Side-chain choices in a minibinder against CutA

The target is the divalent-cation tolerance protein CutA from Alteromonadaceae. Its binding site combines helical surfaces with neighbouring loop and strand residues.

Target sequence: MTDICIVHCTTDSQENAEVIATQLIEQRLAACVQIVPGITSVYRWDNKLAQDQEWLLLIKTHRQLLDRAEQLVNALHSYDVPQWVVVAAETVSPAYGTWVEQELNIEKRN

Starting binder, 82 residues: RKKKWELQDELYDEKYELTIRIWVSKKNNYVIVLLEGGRVRFIAYLKAGKRLSESQRERAAELVVEAYVNGEESVDLSDVVR

The two are predicted to dock like this:
């Protein structure tokens, strides 16, 4: 298990997705954010089937930054309670892991 | 899904062909979003602590445009509320 994480988060517009992604990068809380348009979210709301078109954010970050990243996303997100699901990377290639840690200013451990 | 942001303004800078959208929350936090060609290019955040007047919002937009055009990475909006 690495310290590299992918966070799954969804929003309701391209503009909000870009606001969130840009601020995460600018504050070095994510090394990369992928924005996937055109997803369909199906769920139950008020005991009824709901279906929405959304944008999926795949946020490449580090476990040490998760709390700060979540706080920033909550501040910028169009929903009061956004999806925030953290997946730890089992492995990453050494070069990729180094790049992520450098972009995030993570102090290296031996 | 409860939305927190209300769009207050959509402004257009004809000189630079930029769109500025100004969003406010119930807590009087502001997000000013600069778009060029439909893409977000610059973002400013301001904890105003109160609702801004129209002239204050226009001033914030002017500062954001100026910062973007000058190639700055950020903008100080604190004077907008004074």
């Amino acid at each position: 298990m690495t310290d590299i994480c992918i966070v799954h988060c969804t929003t309701d517009s391209q503009e909000n997705a870009e606001v969130i992604a840009t601020q995460l990068i600018e504050q070095r809380l994510a090394a990369c954010v992928q924005i996937v348009p055109g997803i369909t979210s199906v769920y139950r709301w008020d005991n009824k089937l709901a279906q929405d078109q959304e944008w999926l954010l795949l946020i490449k970050t580090h476990r040490q930054l998760l709390d700060r990243a979540e706080q920033l996303v909550n501040a910028l997100h169009s929903y009061d309670v956004p999806q925030w699901v953290v997946v730890a990377a089992e492995t990453v290639s050494p070069a990729y892991g180094t790049w992520v840690e450098q972009e995030l200013n993570i102090e290296k451990r031996n | 899904r409860k939305k927190k942001w209300e769009l207050q303004d959509e402004l257009y800078d004809e000189k630079y062909e930029l769109t500025i959208r100004i969003w406010v929350s119930k807590k009087n936090n502001y997000v000013i979003v600069l778009l060029e060609g439909g893409r977000v290019r610059f973002i400013a955040y301001l904890k105003a602590g109160k609702r801004l007047s129209e002239s204050q919002r226009e001033r914030a937009a002017e500062l954001v445009v100026e910062a973007y055009v000058n190639g700055e990475e950020s903008v100080d909006l604190s004077d907008v509320v004074r």

On the target, one helix presents Glu15, Glu18, Val19, Thr22, Gln23 and Glu26, and a second patch runs from Asn74 to Asp80. All structures and binding effects described here are computed, and none has been measured. Each variant is made from the baseline, the best design so far, and compared with it.

Binder Arg1, in the N-terminal loop, rests against target Tyr43 and Tyr79 and forms a salt bridge with Glu54. If you tried Arg1 to Tyr, what outcome would you anticipate?

Prediction: A decline. The variant has no reliable bound pose. Tyrosine cannot supply the positive charge for the salt bridge, which may help hold the chain end.

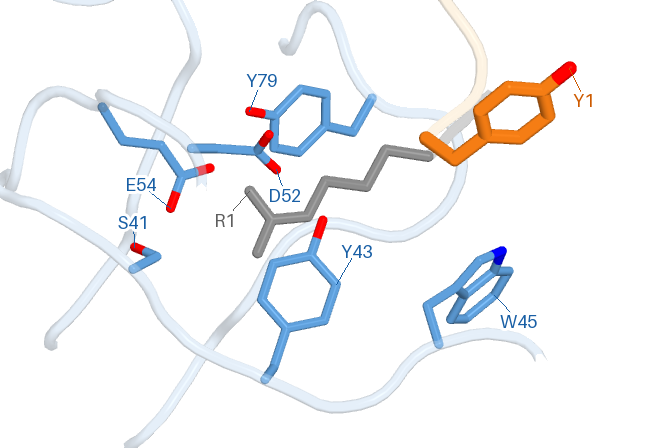
Binder Arg1 to Tyr near target Tyr43, Glu54 and Tyr79, with the old side chain gray, the new one orange and target residues blue. Only one of the repeated predictions is pictured each time, with dashes for its possible hydrogen bonds; the discussion ignores those that don't recur across predictions.

Binder Leu35, on strand 3, only grazes target Glu15. Does Leu35 to Gln improve binding, or is it a liability?

Prediction: Neither; it's neutral. Glutamine makes equally faint contact, so there is probably little to gain or lose. Leu35 stays.

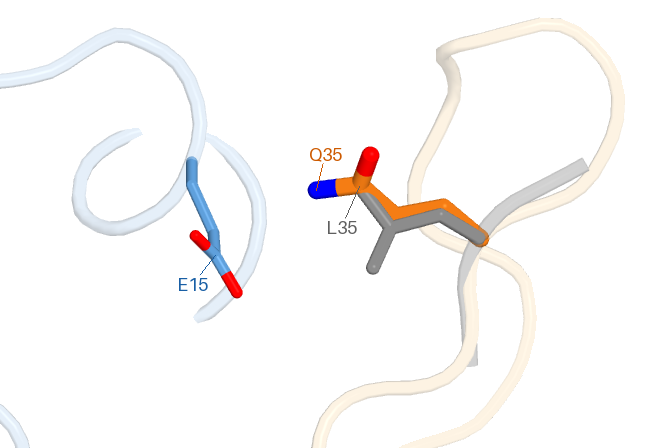
Binder Leu35 to Gln beside target Glu15.

Binder Trp23, on strand 2, hydrogen-bonds to target Glu15. Binder Val40, on strand 4, lies against target Glu15, Glu18 and Val19, with a backbone hydrogen bond to Glu18. State whether Trp23 to Lys together with Val40 to Arg is favourable or unfavourable for binding.

Prediction: Unfavourable. The binder cannot be placed with confidence. Positive charges seem a poor substitute for the original fit, even beside glutamates, though the two mutations cannot be judged separately.

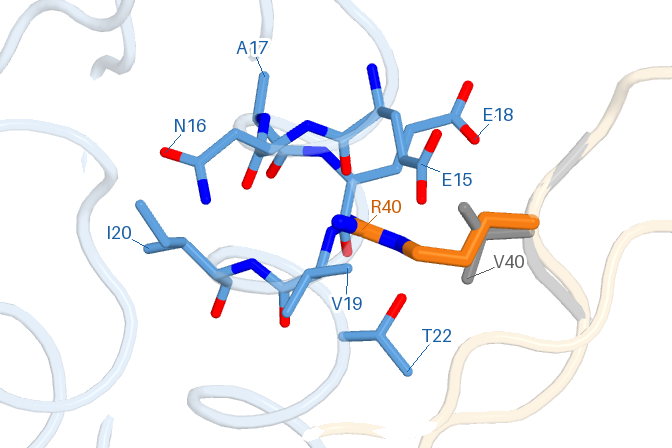
Binder Val40 to Arg, laid onto the baseline's pose, near target Glu15, Glu18 and Val19.

Binder Lys4, in the N-terminal loop, hydrogen-bonds to the backbone of target Asn74 and pairs backbone to backbone with Ser78. What would you expect from Lys4 to Arg?

Prediction: Essentially no change. Arginine keeps both bonds and adds a salt bridge to target Asp80 and a hydrogen bond to its backbone. The contacts do not explain why these additions bring no benefit. Lys4 stays.

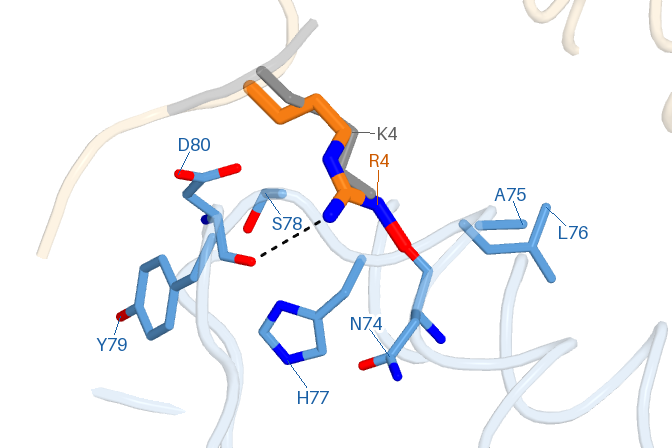
Binder Lys4 to Arg near target Asn74, Ser78 and Asp80.

Binder Ile43, on strand 4, sits against target Val19, Thr22 and Gln23. Does Ile43 to Val help binding or hinder it?

Prediction: It helps, and Val43 enters the baseline. Valine keeps those contacts and gains a backbone hydrogen bond to target Gln23, perhaps because a smaller side chain lets the strand settle closer. Elsewhere, binder Lys4 gains a hydrogen bond to the backbone of target His77, while binder Lys2 loses its backbone pairing with target Asp80.

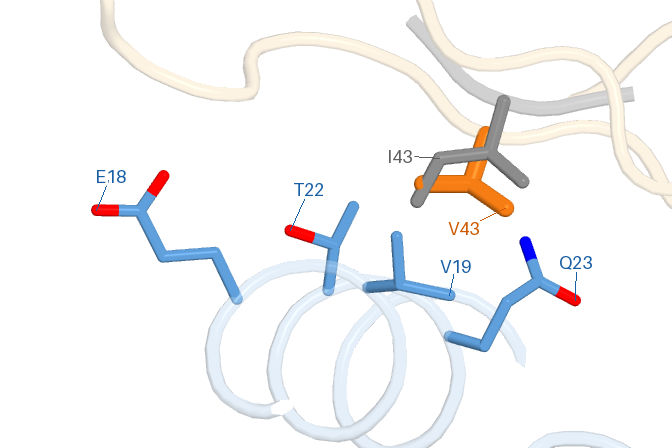
Binder Ile43 to Val near target Val19, Thr22 and Gln23.

Binder Arg21, on strand 2, forms a salt bridge with target Glu15. State whether Arg21 to Lys is favourable or unfavourable.

Prediction: Unfavourable. Lysine still makes the salt bridge, so the contacts alone give no explanation. Arginine's broad guanidinium group may meet the carboxylate with better geometry.

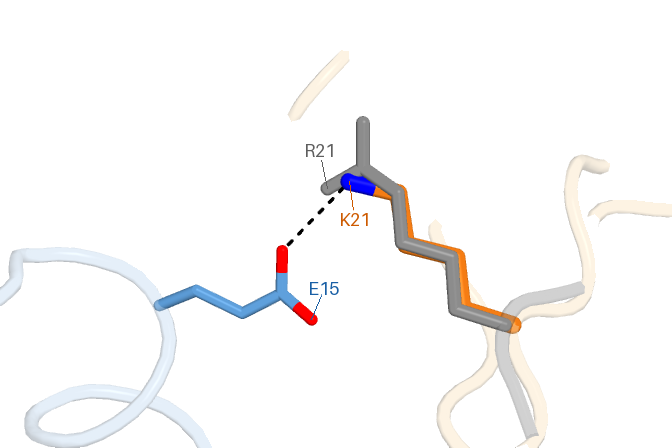
Binder Arg21 to Lys beside target Glu15.

Binder Lys4 now bonds to the target backbone at Asn74, His77 and Ser78. If you tried Lys4 to Trp, what would you anticipate?

Prediction: A decline. No dependable pose emerges. A bulky, rigid indole probably cannot replace a flexible chain whose charged tip donates hydrogen bonds to backbone carbonyls.

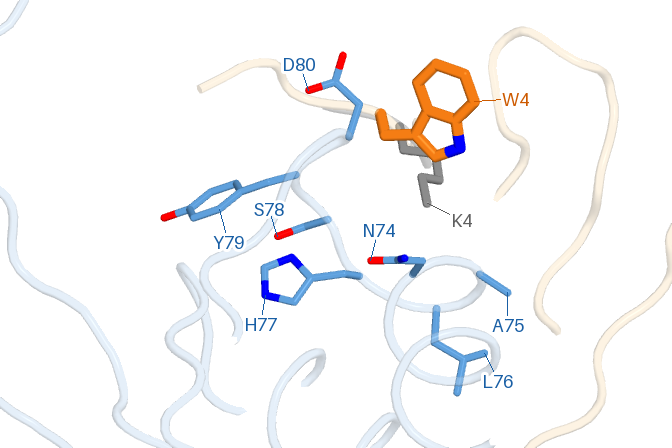
Binder Lys4 to Trp near target Asn74, His77 and Ser78.

Binder Arg21 pairs with target Glu15 in the baseline. Does Arg21 to Glu improve binding, or is it a liability?

Prediction: It's a liability. The bound arrangement becomes uncertain, most likely because reversing the charge turns attraction to Glu15 into repulsion.

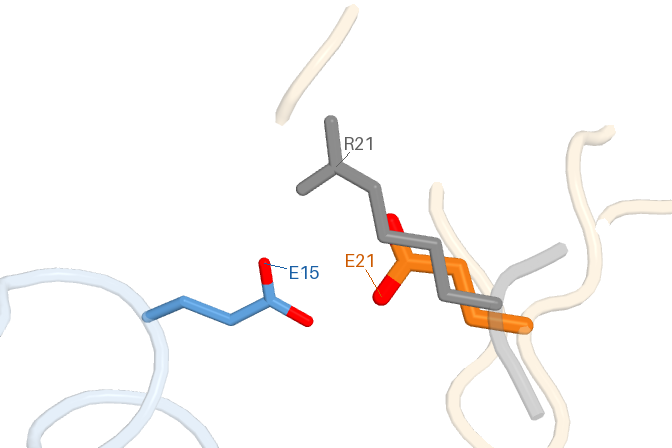
Binder Arg21 to Glu beside target Glu15.

Binder Lys2, in the N-terminal loop, leans on target Asp80, while binder Tyr45, on strand 4, skims target Ala75 and Leu76. Is Lys2 to Arg combined with Tyr45 to Leu favourable or unfavourable?

Prediction: Neither; it looks neutral. Arg2 only brushes target Ser78, Tyr79 and Asp80, and Leu45 settles against target Leu76. These shifts may cancel, or both may matter little. Neither mutation is kept.

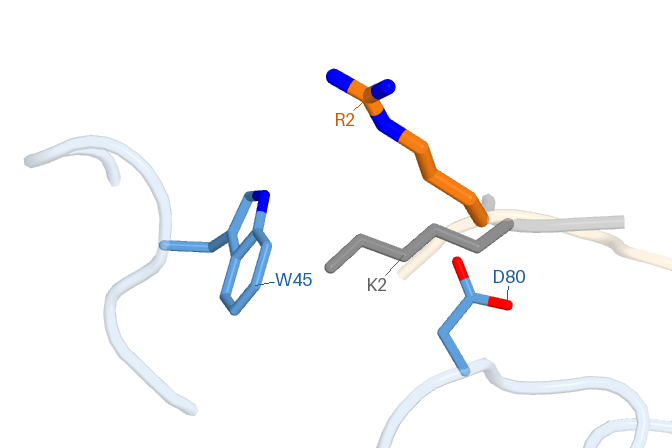
Binder Lys2 to Arg near target Trp45 and Asp80.

Binder Tyr45 thus still makes slight contact with target Ala75 and Leu76. What outcome would you anticipate for Tyr45 to Leu alone?

Prediction: Essentially no change. This time leucine lies against target Gln23. Its change of partner suggests a peripheral position, and Tyr45 remains in the binder.

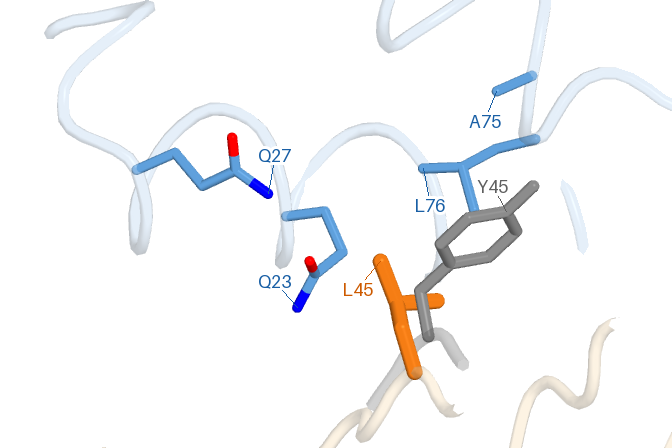
Binder Tyr45 to Leu near target Gln23, Ala75 and Leu76.

Binder Leu35 has only marginal contact with target Glu15. Is Leu35 to Arg an asset or a liability?

Prediction: Neither; it's neutral. Arginine forms a salt bridge with Glu15, but binder Val43 loses its contact with target Thr22 and its backbone hydrogen bond to Gln23. The losses may offset the gain, and the baseline stands.

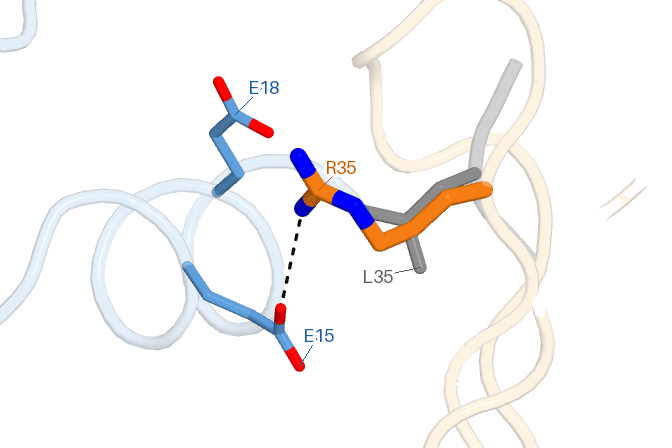
Binder Leu35 to Arg near target Glu15 and Glu18.

Binder Lys2 contacts target Asp80, and binder Val40 rests on target Glu18 and bonds to it through the backbone. State whether Lys2 to Arg together with Val40 to Lys is favourable or unfavourable.

Prediction: Strongly unfavourable. The complex has no well-defined pose. Neither mutation is tested alone, but Arg2 is tolerated in an earlier pair, whereas both variants with a long, charged residue at 40 fare poorly. That hints at a need for compact, nonpolar packing there.

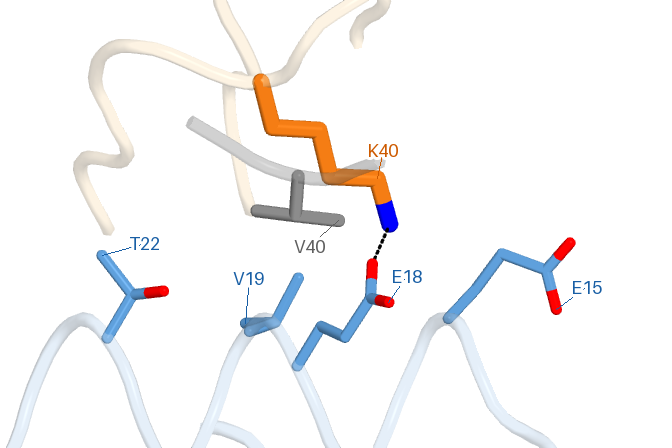
Binder Val40 to Lys near target Glu15, Glu18, Val19 and Thr22.

Binder Lys3, in the N-terminal loop, makes a salt bridge with target Asp12. If you tried Lys3 to Glu, what would you expect?

Prediction: A decline. The binder's placement is no longer trustworthy. Glutamate would face another acid, which plausibly loosens the loop.

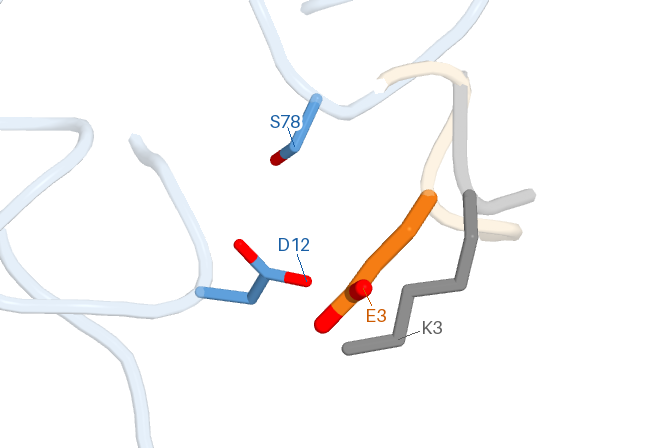
Binder Lys3 to Glu near target Asp12 and Ser78.

Binder Val43 fits against target Val19, Thr22 and Gln23, with a backbone hydrogen bond to Gln23. Does Val43 to Tyr improve binding, or is it a liability?

Prediction: It's a severe liability. No convincing bound pose remains. Since valine also outranks isoleucine here, the likely cause is too little room for a large ring between strand and helix.

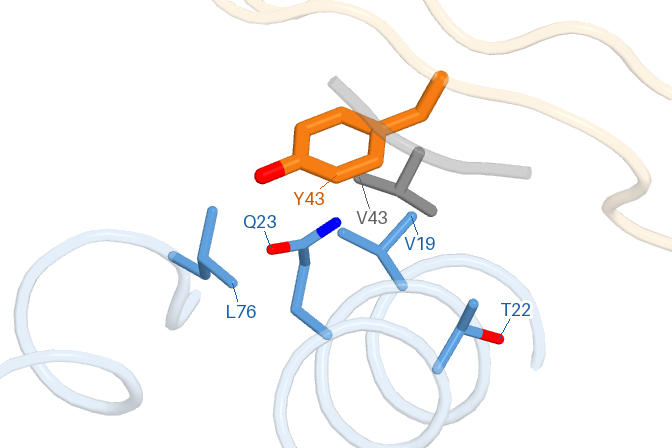
Binder Val43 to Tyr near target Val19, Thr22, Gln23 and Leu76.

Binder Lys2 lies against target Asp80. State whether Lys2 to Glu is favourable or unfavourable.

Prediction: Favourable, and Glu2 joins the baseline. Glutamate makes only light contact with target Ser78, Tyr79 and Asp80, and binder Val43 loses its backbone hydrogen bond to target Gln23. Neither the contacts nor simple charge pairing explains the result.

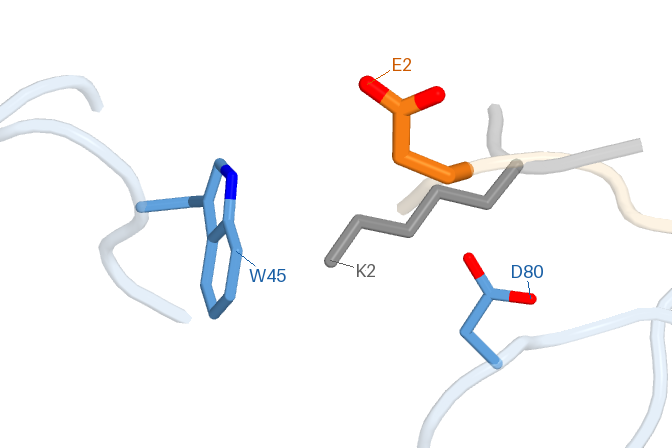
Binder Lys2 to Glu near target Trp45 and Asp80.

Binder Lys4 reaches the backbone of target Asn74 and His77 and pairs with that of Ser78. What outcome would you anticipate for Lys4 to Ser?

Prediction: A large decline. Serine keeps the Ser78 pairing and bonds to the backbone of target Tyr79 and Asp80 and to the Asp80 side chain, while binder Val43 regains its bond to target Gln23. These apparently cannot replace a long, positive side chain reaching Asn74 at the end of the target helix, as lysine and arginine both do.

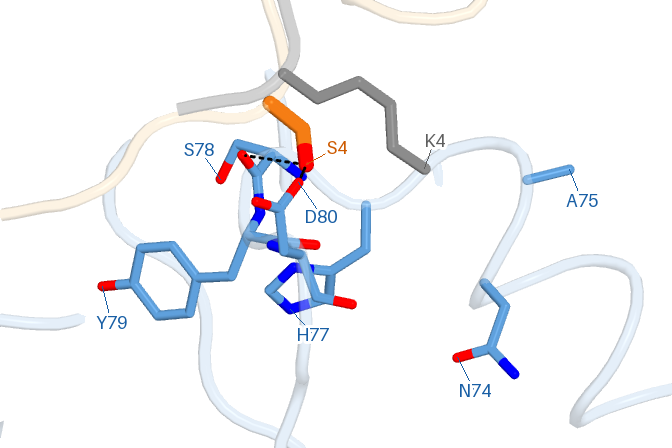
Binder Lys4 to Ser near target Asn74, His77, Ser78, Tyr79 and Asp80.

Binder Val31, on strand 3, just reaches target Leu76. Does Val31 to Leu improve binding or impair it?

Prediction: It improves binding, and Leu31 is carried forward. The longer side chain meets target Val19, probably extending the hydrophobic contact. In the loop, binder Lys3 gains contact with target Tyr79, and binder Trp5 with target Ser78.

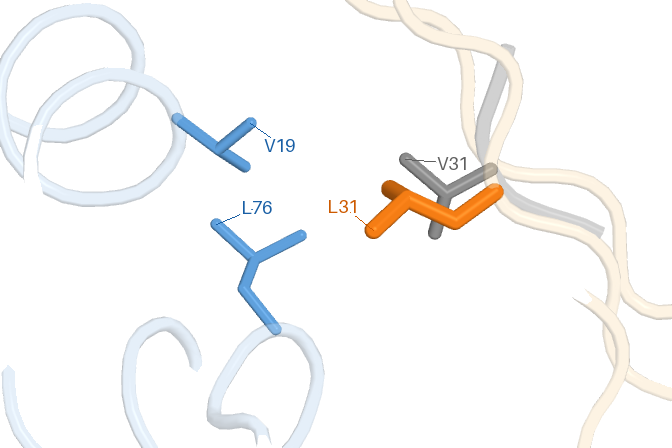
Binder Val31 to Leu near target Val19 and Leu76.

Binder Glu2 now pairs backbone to backbone with target Asp80, with their negative charges close together. Binder Glu73, in a loop, similarly sits near target Glu26. State whether Glu2 to Lys together with Glu73 to Lys is favourable or unfavourable.

Prediction: Favourable, and both are kept. Lys2 retains the backbone pairing and rests against Asp80, while Lys73 makes only glancing contact with Glu26. Relief of repulsion is a plausible reason. Since Glu2 earlier outranks Lys2, position 73 may be responsible, but no variant isolates it.

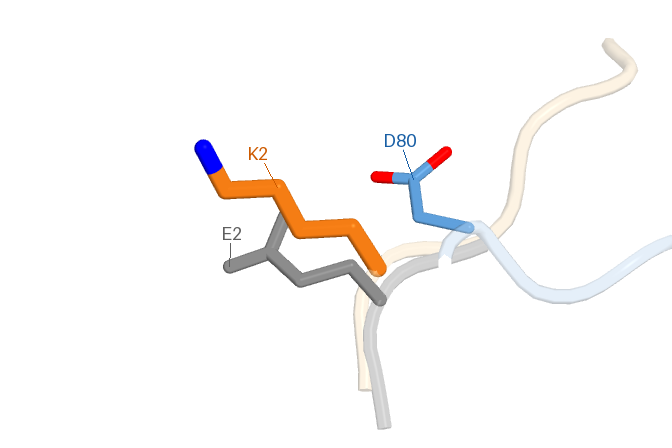
Binder Glu2 to Lys beside target Asp80.

This last variant is the best overall, with a confidently modelled interface and predicted binding far better than the start. It carries Val31 to Leu, Ile43 to Val and Glu73 to Lys, with position 2 back at lysine.

Final sequence: RKKKWELQDELYDEKYELTIRIWVSKKNNYLIVLLEGGRVRFVAYLKAGKRLSESQRERAAELVVEAYVNGEKSVDLSDVVR

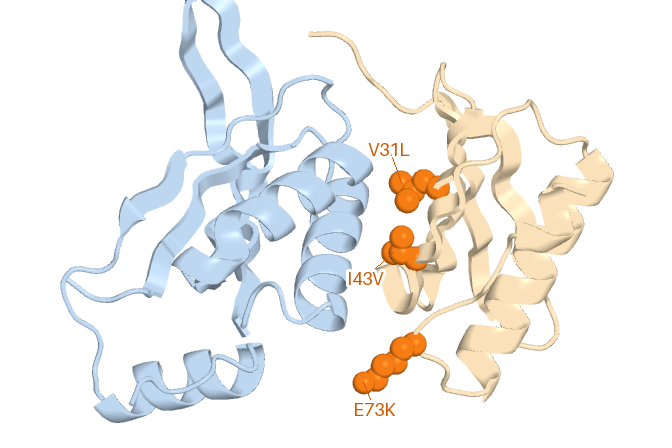
The final complex, with the target pale blue, the binder pale orange and side chains that differ from the start as orange spheres.

Against this target, the predictions favour a closely fitted nonpolar patch around target Val19, formed by binder Leu31, Val33, Val40 and Val43. Size matters in both directions: position 31 prefers leucine's reach, while 43 prefers valine to isoleucine or tyrosine. Long, charged residues at 40 look risky, though that evidence comes from paired mutations.

Around this patch, the predictions favour positive partners for the target's acids: arginine at binder position 21 for Glu15, where even lysine falls short, and lysine at 3 for Asp12. Binder Trp23 and Arg39 add modelled bonds to target Glu15 and Glu18, respectively. The binder's N-terminal loop does best with arginine at 1 and lysine or arginine at 4 to grip the target backbone, while positions 35 and 45 tolerate the changes tried.

The predictions argue against serine or tryptophan at binder position 4, and against acids at 3, 21 and possibly 73. Position 2 follows no simple charge rule, and an extra salt bridge does not by itself ensure better predicted binding.